# Minibinder mutations at an acyl-ACP thioesterase interface

The target was an acyl-ACP thioesterase from Coprobacillaceae.

Target sequence: MKMYTLHYTIQNDQCDYTGRLRDENIFVYFSRIATVDGSLSGFYKESMKGKYGYVVSKQSLILTEPIYEDDEITLTTEIGHYSNVIFPRFYYIEKEGRRIGECRSIWTLIDLKRRRITSPKRAGLTLPDNPDLVKEEPETLFTQDDRQLVSTYTVPYSDIDTNRHLNNTHYLRIASNLIPVEAYENHFMDSISINYKKEILAHQTIKLYLTHNDDTYIIEGDVEGENCFIVKIHMKEYTK

Starting binder: QDFEKDLRDALSFVVQFLSHMNKEEQFEYAFEFLKDFVEEDEEVAEYFKSEEQIRNWIKKNLDEVEEEYEELEEESKR

Here is the predicted structure of the unmutated complex.
């Protein structure tokens, strides 16, 4: 099966103050390429609109180097071998013919009206598959006993997607804003793991907790006393 | 066997993905989900000949999956 591929030139408005692509925008690119690939392959069917949707459970991204303004990157994506519950999707980032990043993600299929996990067969869907493509799942993350409440964030109108929930790409943006600005001067995120545990709605207030050990930051978001997501970020020192 | 691993992985996923639900809700989700597997897979249909066998399988395996989840959590604290 051919992997779907797109090429991007990194624009200034997608970058942070250091000139590096903001990491949440990488996930925006993943969402775009997955949508196109899913439509072309028949993994996303027009008949699913309003009835069924894929919901992300976990994602993990590894990068070997930062991505800068004006870089030309190549993104590719492919579905993994899925079960009736677990739908993997993989993304690859290349620059100048070199692999510089890989993201692994796990999704599940939801009956939107019943708000329940469903299967392709129960939904009456015949989907393409990659039976030989099996990789380890993204890391499972847990709340930290020594976490510190450092901020709150009330979800605004602009953060909400068409399912009326906080858009998946904004979890990393919210988390990245808790890392001190100074850390970004000589470090980039070389490893990012996100566990999405419960959907967050407009106008809900997230209590944001931080645990920081060496170059690892763990950010947790709780709504009304319930943990809704965990983000683990490793910050790797770099020069130049 | 591959299908038994798939059932166990599905149960593990339910525990993790639906961790916000109480145990009765998780059990009911797993039960309905395994009934779908029985309808979809002949090997699973031969393995579970009654709804009671499905429930007993879930009870036995759910405790184990929850213990594994708790052990991972304990490891993550260090």
């Amino acid at each position: 099966m051919k992997m779907y591929t797109l090429h991007y030139t990194i624009q200034n408005d997608q970058c942070d103050y250091t000139g590096r692509l903001r990491d949440e925008n990488i996930f925006v690119y993943f969402s775009r390429i997955a949508t196109v690939d899913g439509s072309l392959s028949g993994f996303y069917k027009e008949s699913m609109k309003g009835k069924y949707g894929y919901v992300v459970s976990k994602q993990s991204l590894i990068l070997t180097e930062p991505i800068y303004e004006d870089d030309e990157i190549t993104l590719t994506t492919e579905i993994g071998h899925y079960s009736n519950v677990i739908f993997p999707r993989f993304y690859y980032i290349e620059k100048e013919g070199r692999r510089i990043g890989e993201c692994r993600s796990i999704w599940t299929l939801i009956d939107l009206k019943r708000r329940r996990i469903t299967s392709p067969k129960r939904a009456g869907l015949t989907l393409p598959d990659n039976p030989d493509l099996v990789k380890e799942e993204p890391e499972t993350l847990f709340t930290q006993d020594d976490r510190q409440l450092v901020s709150t964030y009330t979800v605004p109108y602009s953060d909400i997607d068409t399912n009326r929930h906080l858009n998946n790409t904004h979890y990393l943006r919210i988390a990245s804003n808790l890392i001190p600005v100074e850390a970004y001067e000589n470090h980039f995120m070389d490893s990012i793991s996100i566990n999405y545990k419960k959907e967050i709605l407009a106008h809900q207030t997230i209590k944001l907790y931080l645990t920081h050990n060496d170059d690892t930051y763990i950010i947790e978001g709780d709504v009304e006393g319930e943990n809704c997501f965990i983000v683990k970020i490793h910050m790797k020192e770099y020069t130049k | 066997q591959d299908f038994e691993k798939d059932l166990r992985d599905a149960l593990s996923f339910v525990v993790q993905f639906l961790s916000h639900m109480n145990k009765e809700e998780q059990f009911e989700y797993a039960f309905e989900f395994l009934k779908d597997f029985v309808e979809e897979d002949e090997e699973v249909a031969e393995y579970f000949k009654s709804e009671e066998q499905i429930r007993n399988w879930i009870k036995k395996n759910l405790d184990e999956v929850e213990e594994e989840y708790e052990e991972l959590e304990e490891e993550s604290k260090r």

Nothing was measured in a lab, so every structure and every effect described here is a computer prediction.

## Helix 2 and the target's basic residues

E40D was predicted to improve binding. The binder's Glu40 had only grazed the target's Lys121 and Arg122. Asp40 rested against both, formed a salt bridge with Arg122 and hydrogen-bonded to Lys121 through its own backbone. The shorter side chain probably placed the same charge better. Although binder Phe33 lost contact with target Ile117, this mutant became the parent sequence.

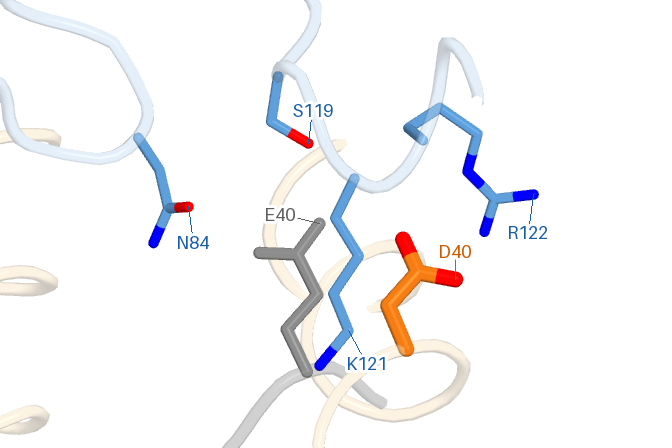
E40D near the target's Lys121 and Arg122, with the old side chain gray, the new one orange and target residues blue. The close-ups each come from a single predicted structure, whose polar contacts are dashed; the description keeps to bonds found in a majority of the models.

Y29E came out behind in the prediction. The binder's Tyr29 had lain against the target's Arg116 and Ile117, hydrogen-bonding to both. Glu29 made a salt bridge with Arg116 but gave up both hydrogen bonds and the Ile117 contact, apparently a poor trade. Tyrosine stayed.

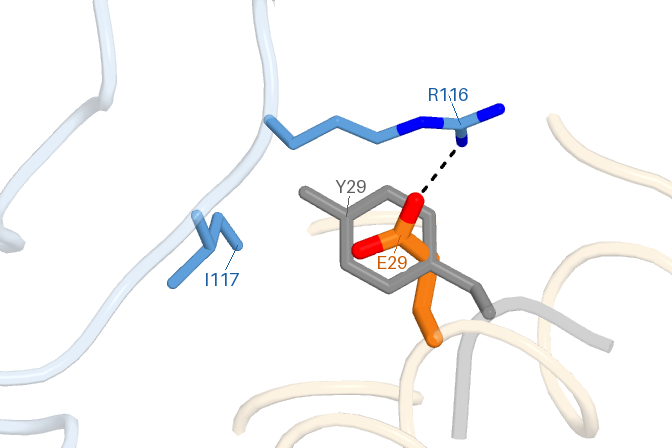
Y29E beside the target's Arg116 and Ile117.

## Helix 4 and the binder's aromatic residues

S19Y/E28D/S76W gave a large predicted loss and was dropped. Binder Ser19 and Glu28 had just brushed the target's Lys197 and Arg116, respectively, while Ser76 sat against its Phe142. The model could not place this mutant reliably. Crowding by the new rings is plausible, but no single mutation could be blamed.

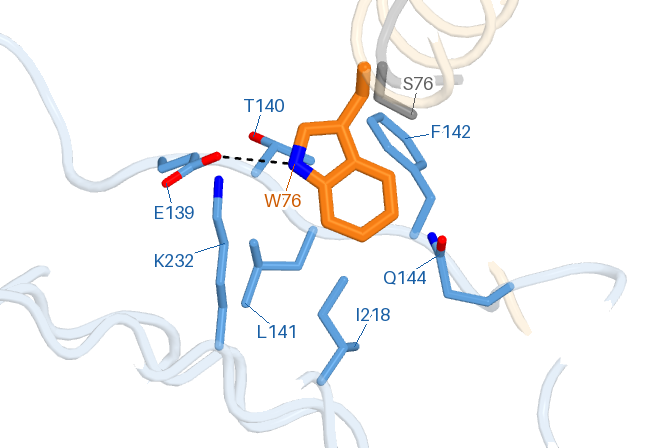
S76W near the target's Thr140, Leu141 and Phe142.

The calculation disfavored E73F, so it was not kept. Phe73 touched the target's Phe142 just as Glu73 had, while binder Leu72 lost its contact with target Thr140. The rigid ring may have disturbed how helix 4 sat.

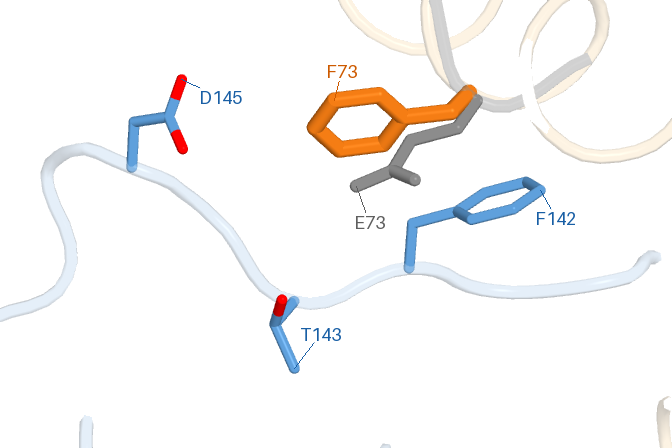
E73F near the target's Phe142, Thr143 and Asp145.

F33Y left predicted binding about the same. Tyr33 kept the contact with the target's Val85 and also reached Ile117, but binder His20 and Leu72 came away from target Glu226 and Thr140. These changes may have canceled out, and the parent sequence kept Phe33.

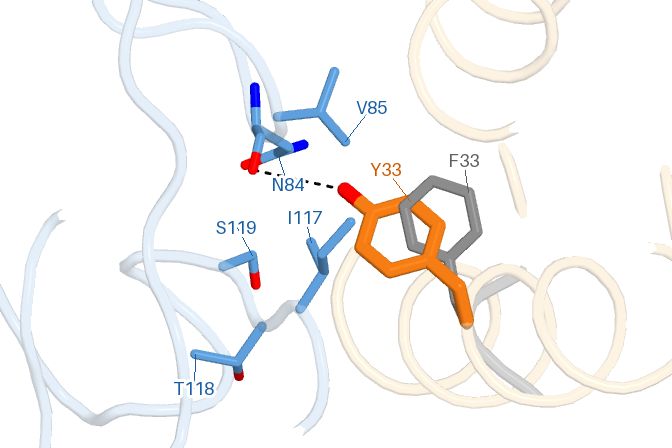
F33Y near the target's Val85 and Ile117.

F17Y/Y29E/E73K was expected to hurt and was set aside. Binder Phe17 had covered the target's Ser57, Thr108 and Ile117, whereas Tyr17 touched Ser57 and Lys197. Glu29 held only a salt bridge to target Arg116, and Lys73 stayed on target Phe142. Y29E had already been a predicted loss alone, so the other two were not necessarily at fault.

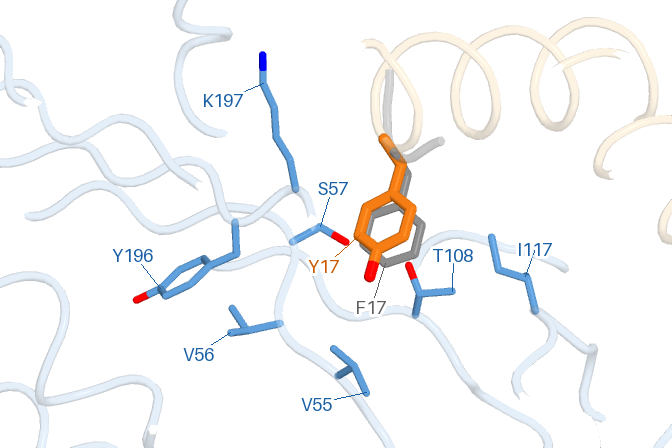
F17Y among the target's Ser57, Thr108, Ile117 and Lys197.

Y29R/L72E fell far behind in the prediction and was discarded. It put charges in place of Tyr29, which gripped the target's Arg116 and Ile117, and Leu72, which lay on its Thr140 and Phe142. No dependable binding mode emerged. Arginine facing arginine and a carboxylate against an aromatic ring were both plausible, but unseparated, causes.

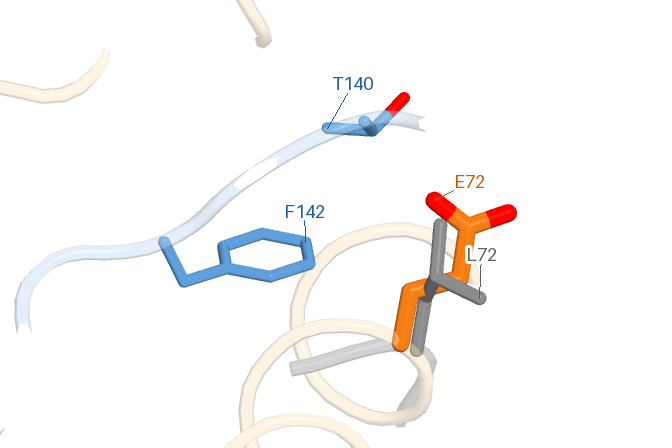
L72E beside the target's Thr140 and Phe142.

E73T was predicted to impair binding severely, so Glu73 remained on the target's Phe142. With no trustworthy model of the complex, contacts could not explain the result. Threonine is short, beta-branched and poorly suited to helices, which may have mattered in helix 4.

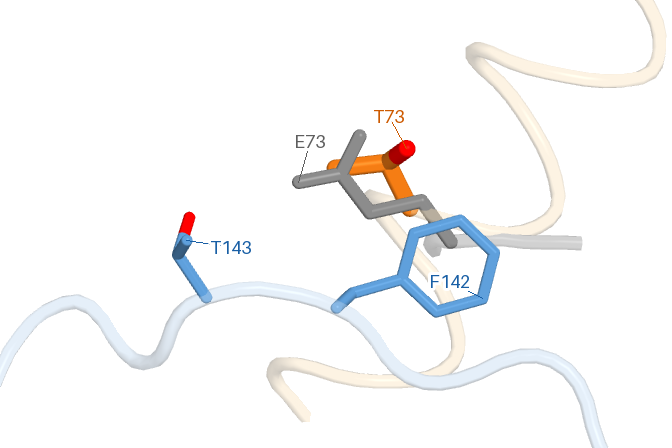
E73T near the target's Phe142 and Thr143.

## Helix 1, its adjoining loop and position 29

The calculation favored Q16D. Binder Gln16 had hydrogen-bonded to the target's Lys58 and Thr140, while Asp16 formed salt bridges with Lys58 and Lys197. Binder Tyr69 also gained a hydrogen bond to that Lys197. A negative charge seemed to suit the two lysines better than a neutral amide, and Asp16 joined the parent sequence.

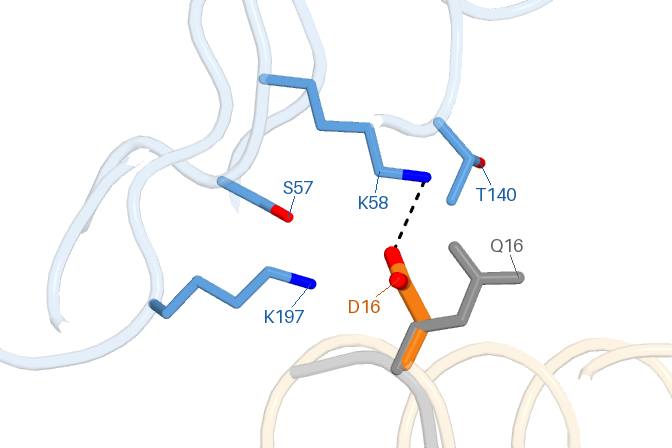
Q16D near the target's Lys58, Thr140 and Lys197.

On this background, Y29E was again a predicted loss and was rejected. Glu29 paired with the target's Arg116 but lacked tyrosine's packing and hydrogen bond at Ile117. Other contacts shifted too, with binder Phe13 trading target Ile117 for Ile106 and binder Ala10 leaving target Val85.

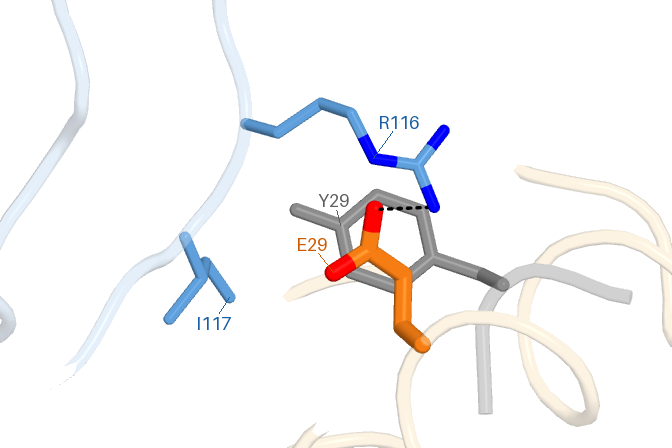
Y29E next to the target's Arg116 and Ile117.

D2T/D9Q/H20Y came out ahead in the prediction. Binder position 2 had no lasting target contact before or after. Where Asp9 had skimmed the target's Ile86, Gln9 settled against it and hydrogen-bonded to Ser83. His20 had touched the target's Glu226, whereas Tyr20 lay along Lys197 and Lys198, whose long side chains can accommodate a ring. Either new interaction might have helped, and all three mutations were carried forward.

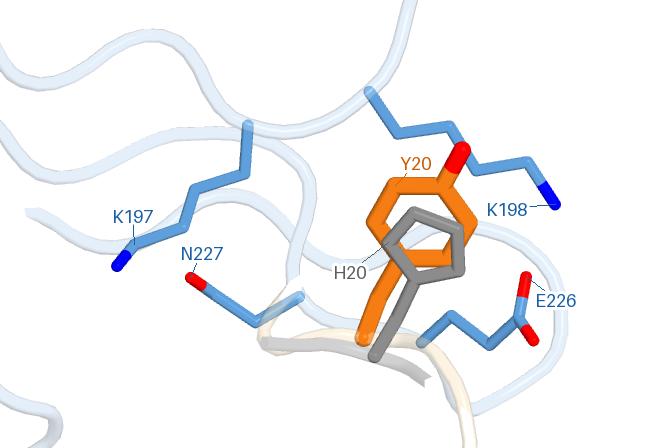
H20Y near the target's Lys197, Lys198 and Glu226.

F17Y/Y29E was strongly disfavored by the calculation, leaving the parent sequence unchanged. This time Tyr17 kept phenylalanine's contacts with the target's Ser57, Thr108 and Ile117. Glu29 replaced all of tyrosine's interactions with a salt bridge to target Arg116, making it the likelier cause.

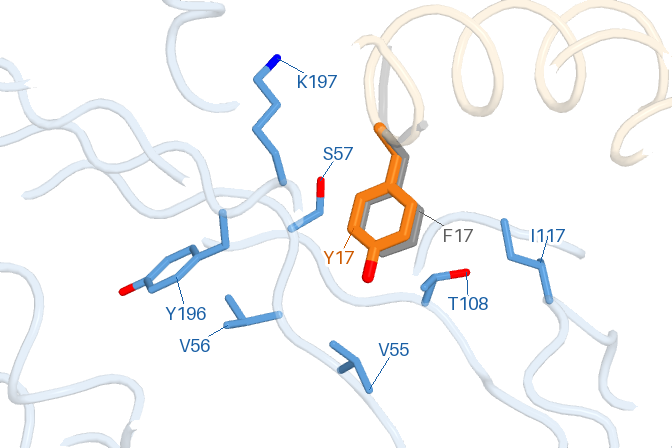
F17Y near the target's Ser57, Thr108 and Ile117.

Y29E alone was also expected to hurt badly and was not adopted. Glu29 still touched and paired with the target's Arg116, but both hydrogen bonds and the Ile117 contact disappeared. Binder Gln9, Phe13 and Leu72 lost contacts as well. A large predicted loss therefore did not require F17Y.

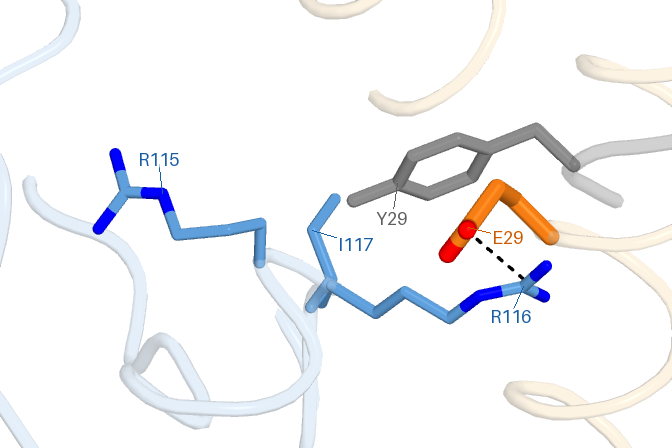
Y29E with the target's Arg115, Arg116 and Ile117.

## The polar edges of the interface

Y20F/E32L/D36G was predicted to impair binding greatly and was abandoned. Binder Tyr20 had rested on the target's Lys197 and Lys198, Glu32 had touched Arg116, and Asp36 had bridged Arg114 and Arg122. The mutant's placement was too uncertain to interpret. Removing two acids beside arginines and putting glycine in a helix could each have contributed, as could losing the tyrosine hydroxyl.

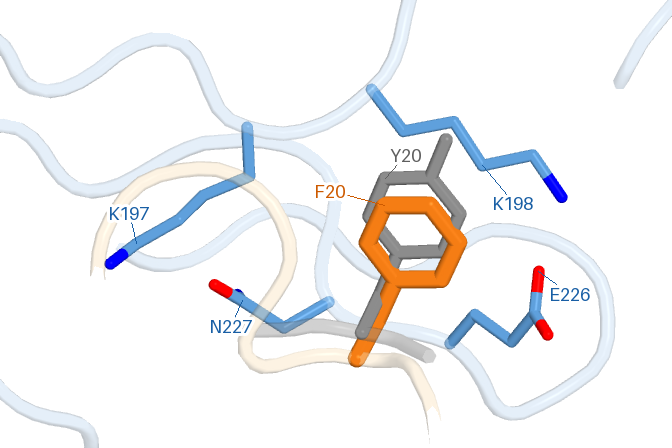
Y20F near the target's Lys197 and Lys198.

E73K made no clear difference to predicted binding, and Glu73 was retained. Lys73 lay against the target's Phe142 as glutamate had, suggesting that a long, flexible side chain mattered more here than the sign of its charge.

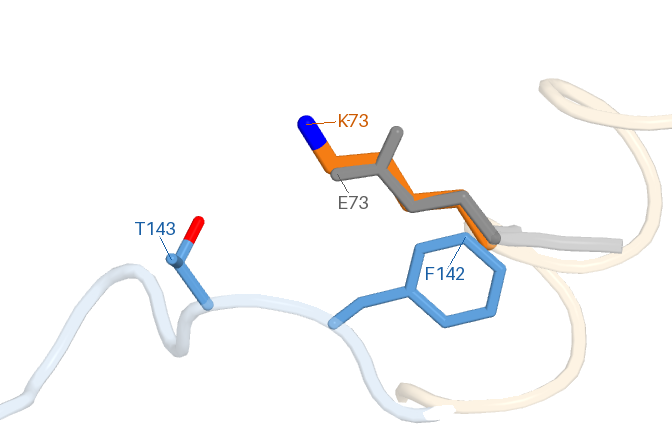
E73K near the target's Phe142 and Thr143.

V14M/E28D produced a predicted gain and became the parent sequence. Binder Val14 had made no persistent target contact, and Met14 only grazed the target's Ile117. Asp28, like Glu28, just skirted the target's Arg116. Such marginal contacts did not explain the gain, and neither mutation was tested alone.

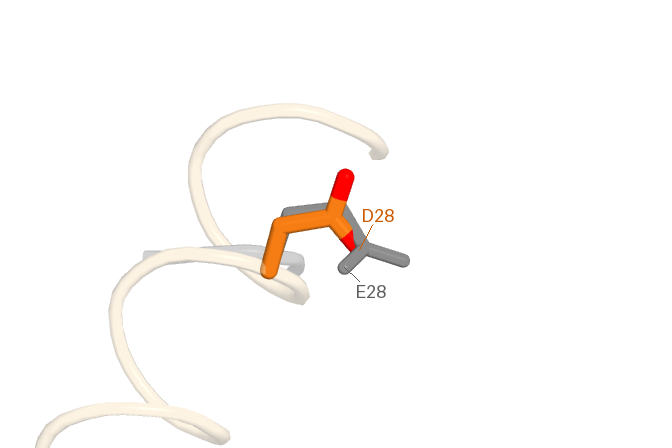
E28D, with no target residue close enough to be drawn.

E73K came out level with this parent sequence in the prediction and was not kept. The contact with the target's Phe142 persisted, although binder Lys77 no longer packed against target Asp145.

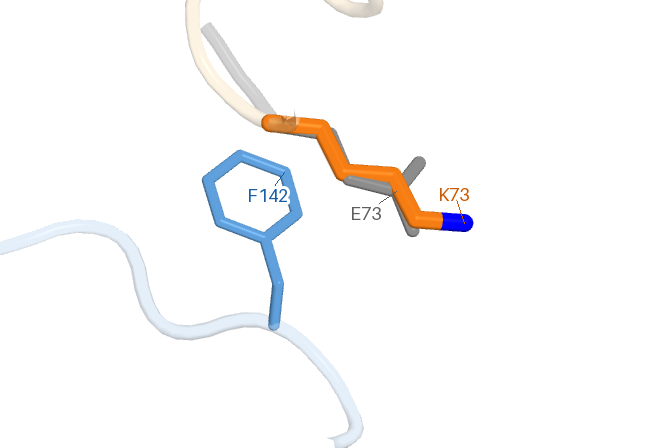
E73K beside the target's Phe142.

## The whole interface

The best design carried D2T/D9Q/V14M/Q16D/H20Y/E28D/E40D. It came out far ahead of the starting binder in the prediction, and its interface was modeled with confidence.

Final binder: QTFEKDLRQALSFMVDFLSYMNKEEQFDYAFEFLKDFVEDDEEVAEYFKSEEQIRNWIKKNLDEVEEEYEELEEESKR

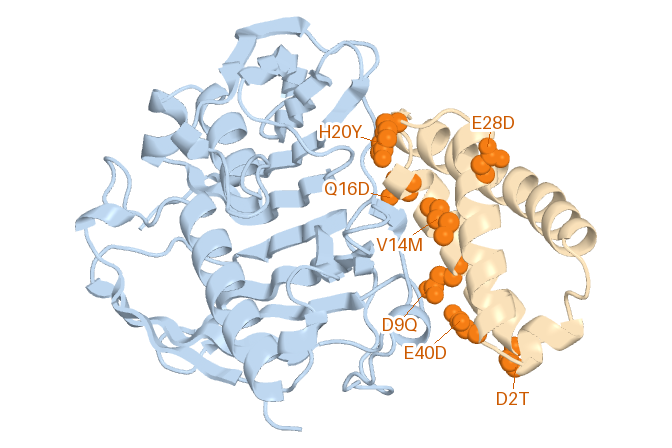
The final complex, with the target pale blue, the binder pale orange and side chains that differ from the start as orange spheres.

The predictions favored an aromatic center. The binder's Phe13 and Phe17 covered the target surface formed by Ser57, Val85, Ile86, Thr108 and Ile117, with Ala10 and Phe33 also on Val85. Tyrosine was the preferred residue at binder position 29, where it combined packing and hydrogen bonding on the target's Arg116 and Ile117.

Around that center, the calculation favored short acids facing the target's basic residues, with Asp16 between Lys58 and Lys197 and Asp40 at Lys121 and Arg122. The binder's Asp36 and Glu39 added salt bridges to the target's Arg122, though neither was tested alone. Gln9, Met14, Tyr20 and Asp28 were favored only within combinations.

On helix 4, binder Tyr69, Leu72, Glu73 and Ser76 surrounded the target's Phe142, and position 73 accepted a long, flexible side chain of either charge. The predictions argued against threonine or phenylalanine there, and most consistently against trading Tyr29 for glutamate, even with the salt bridge it brought.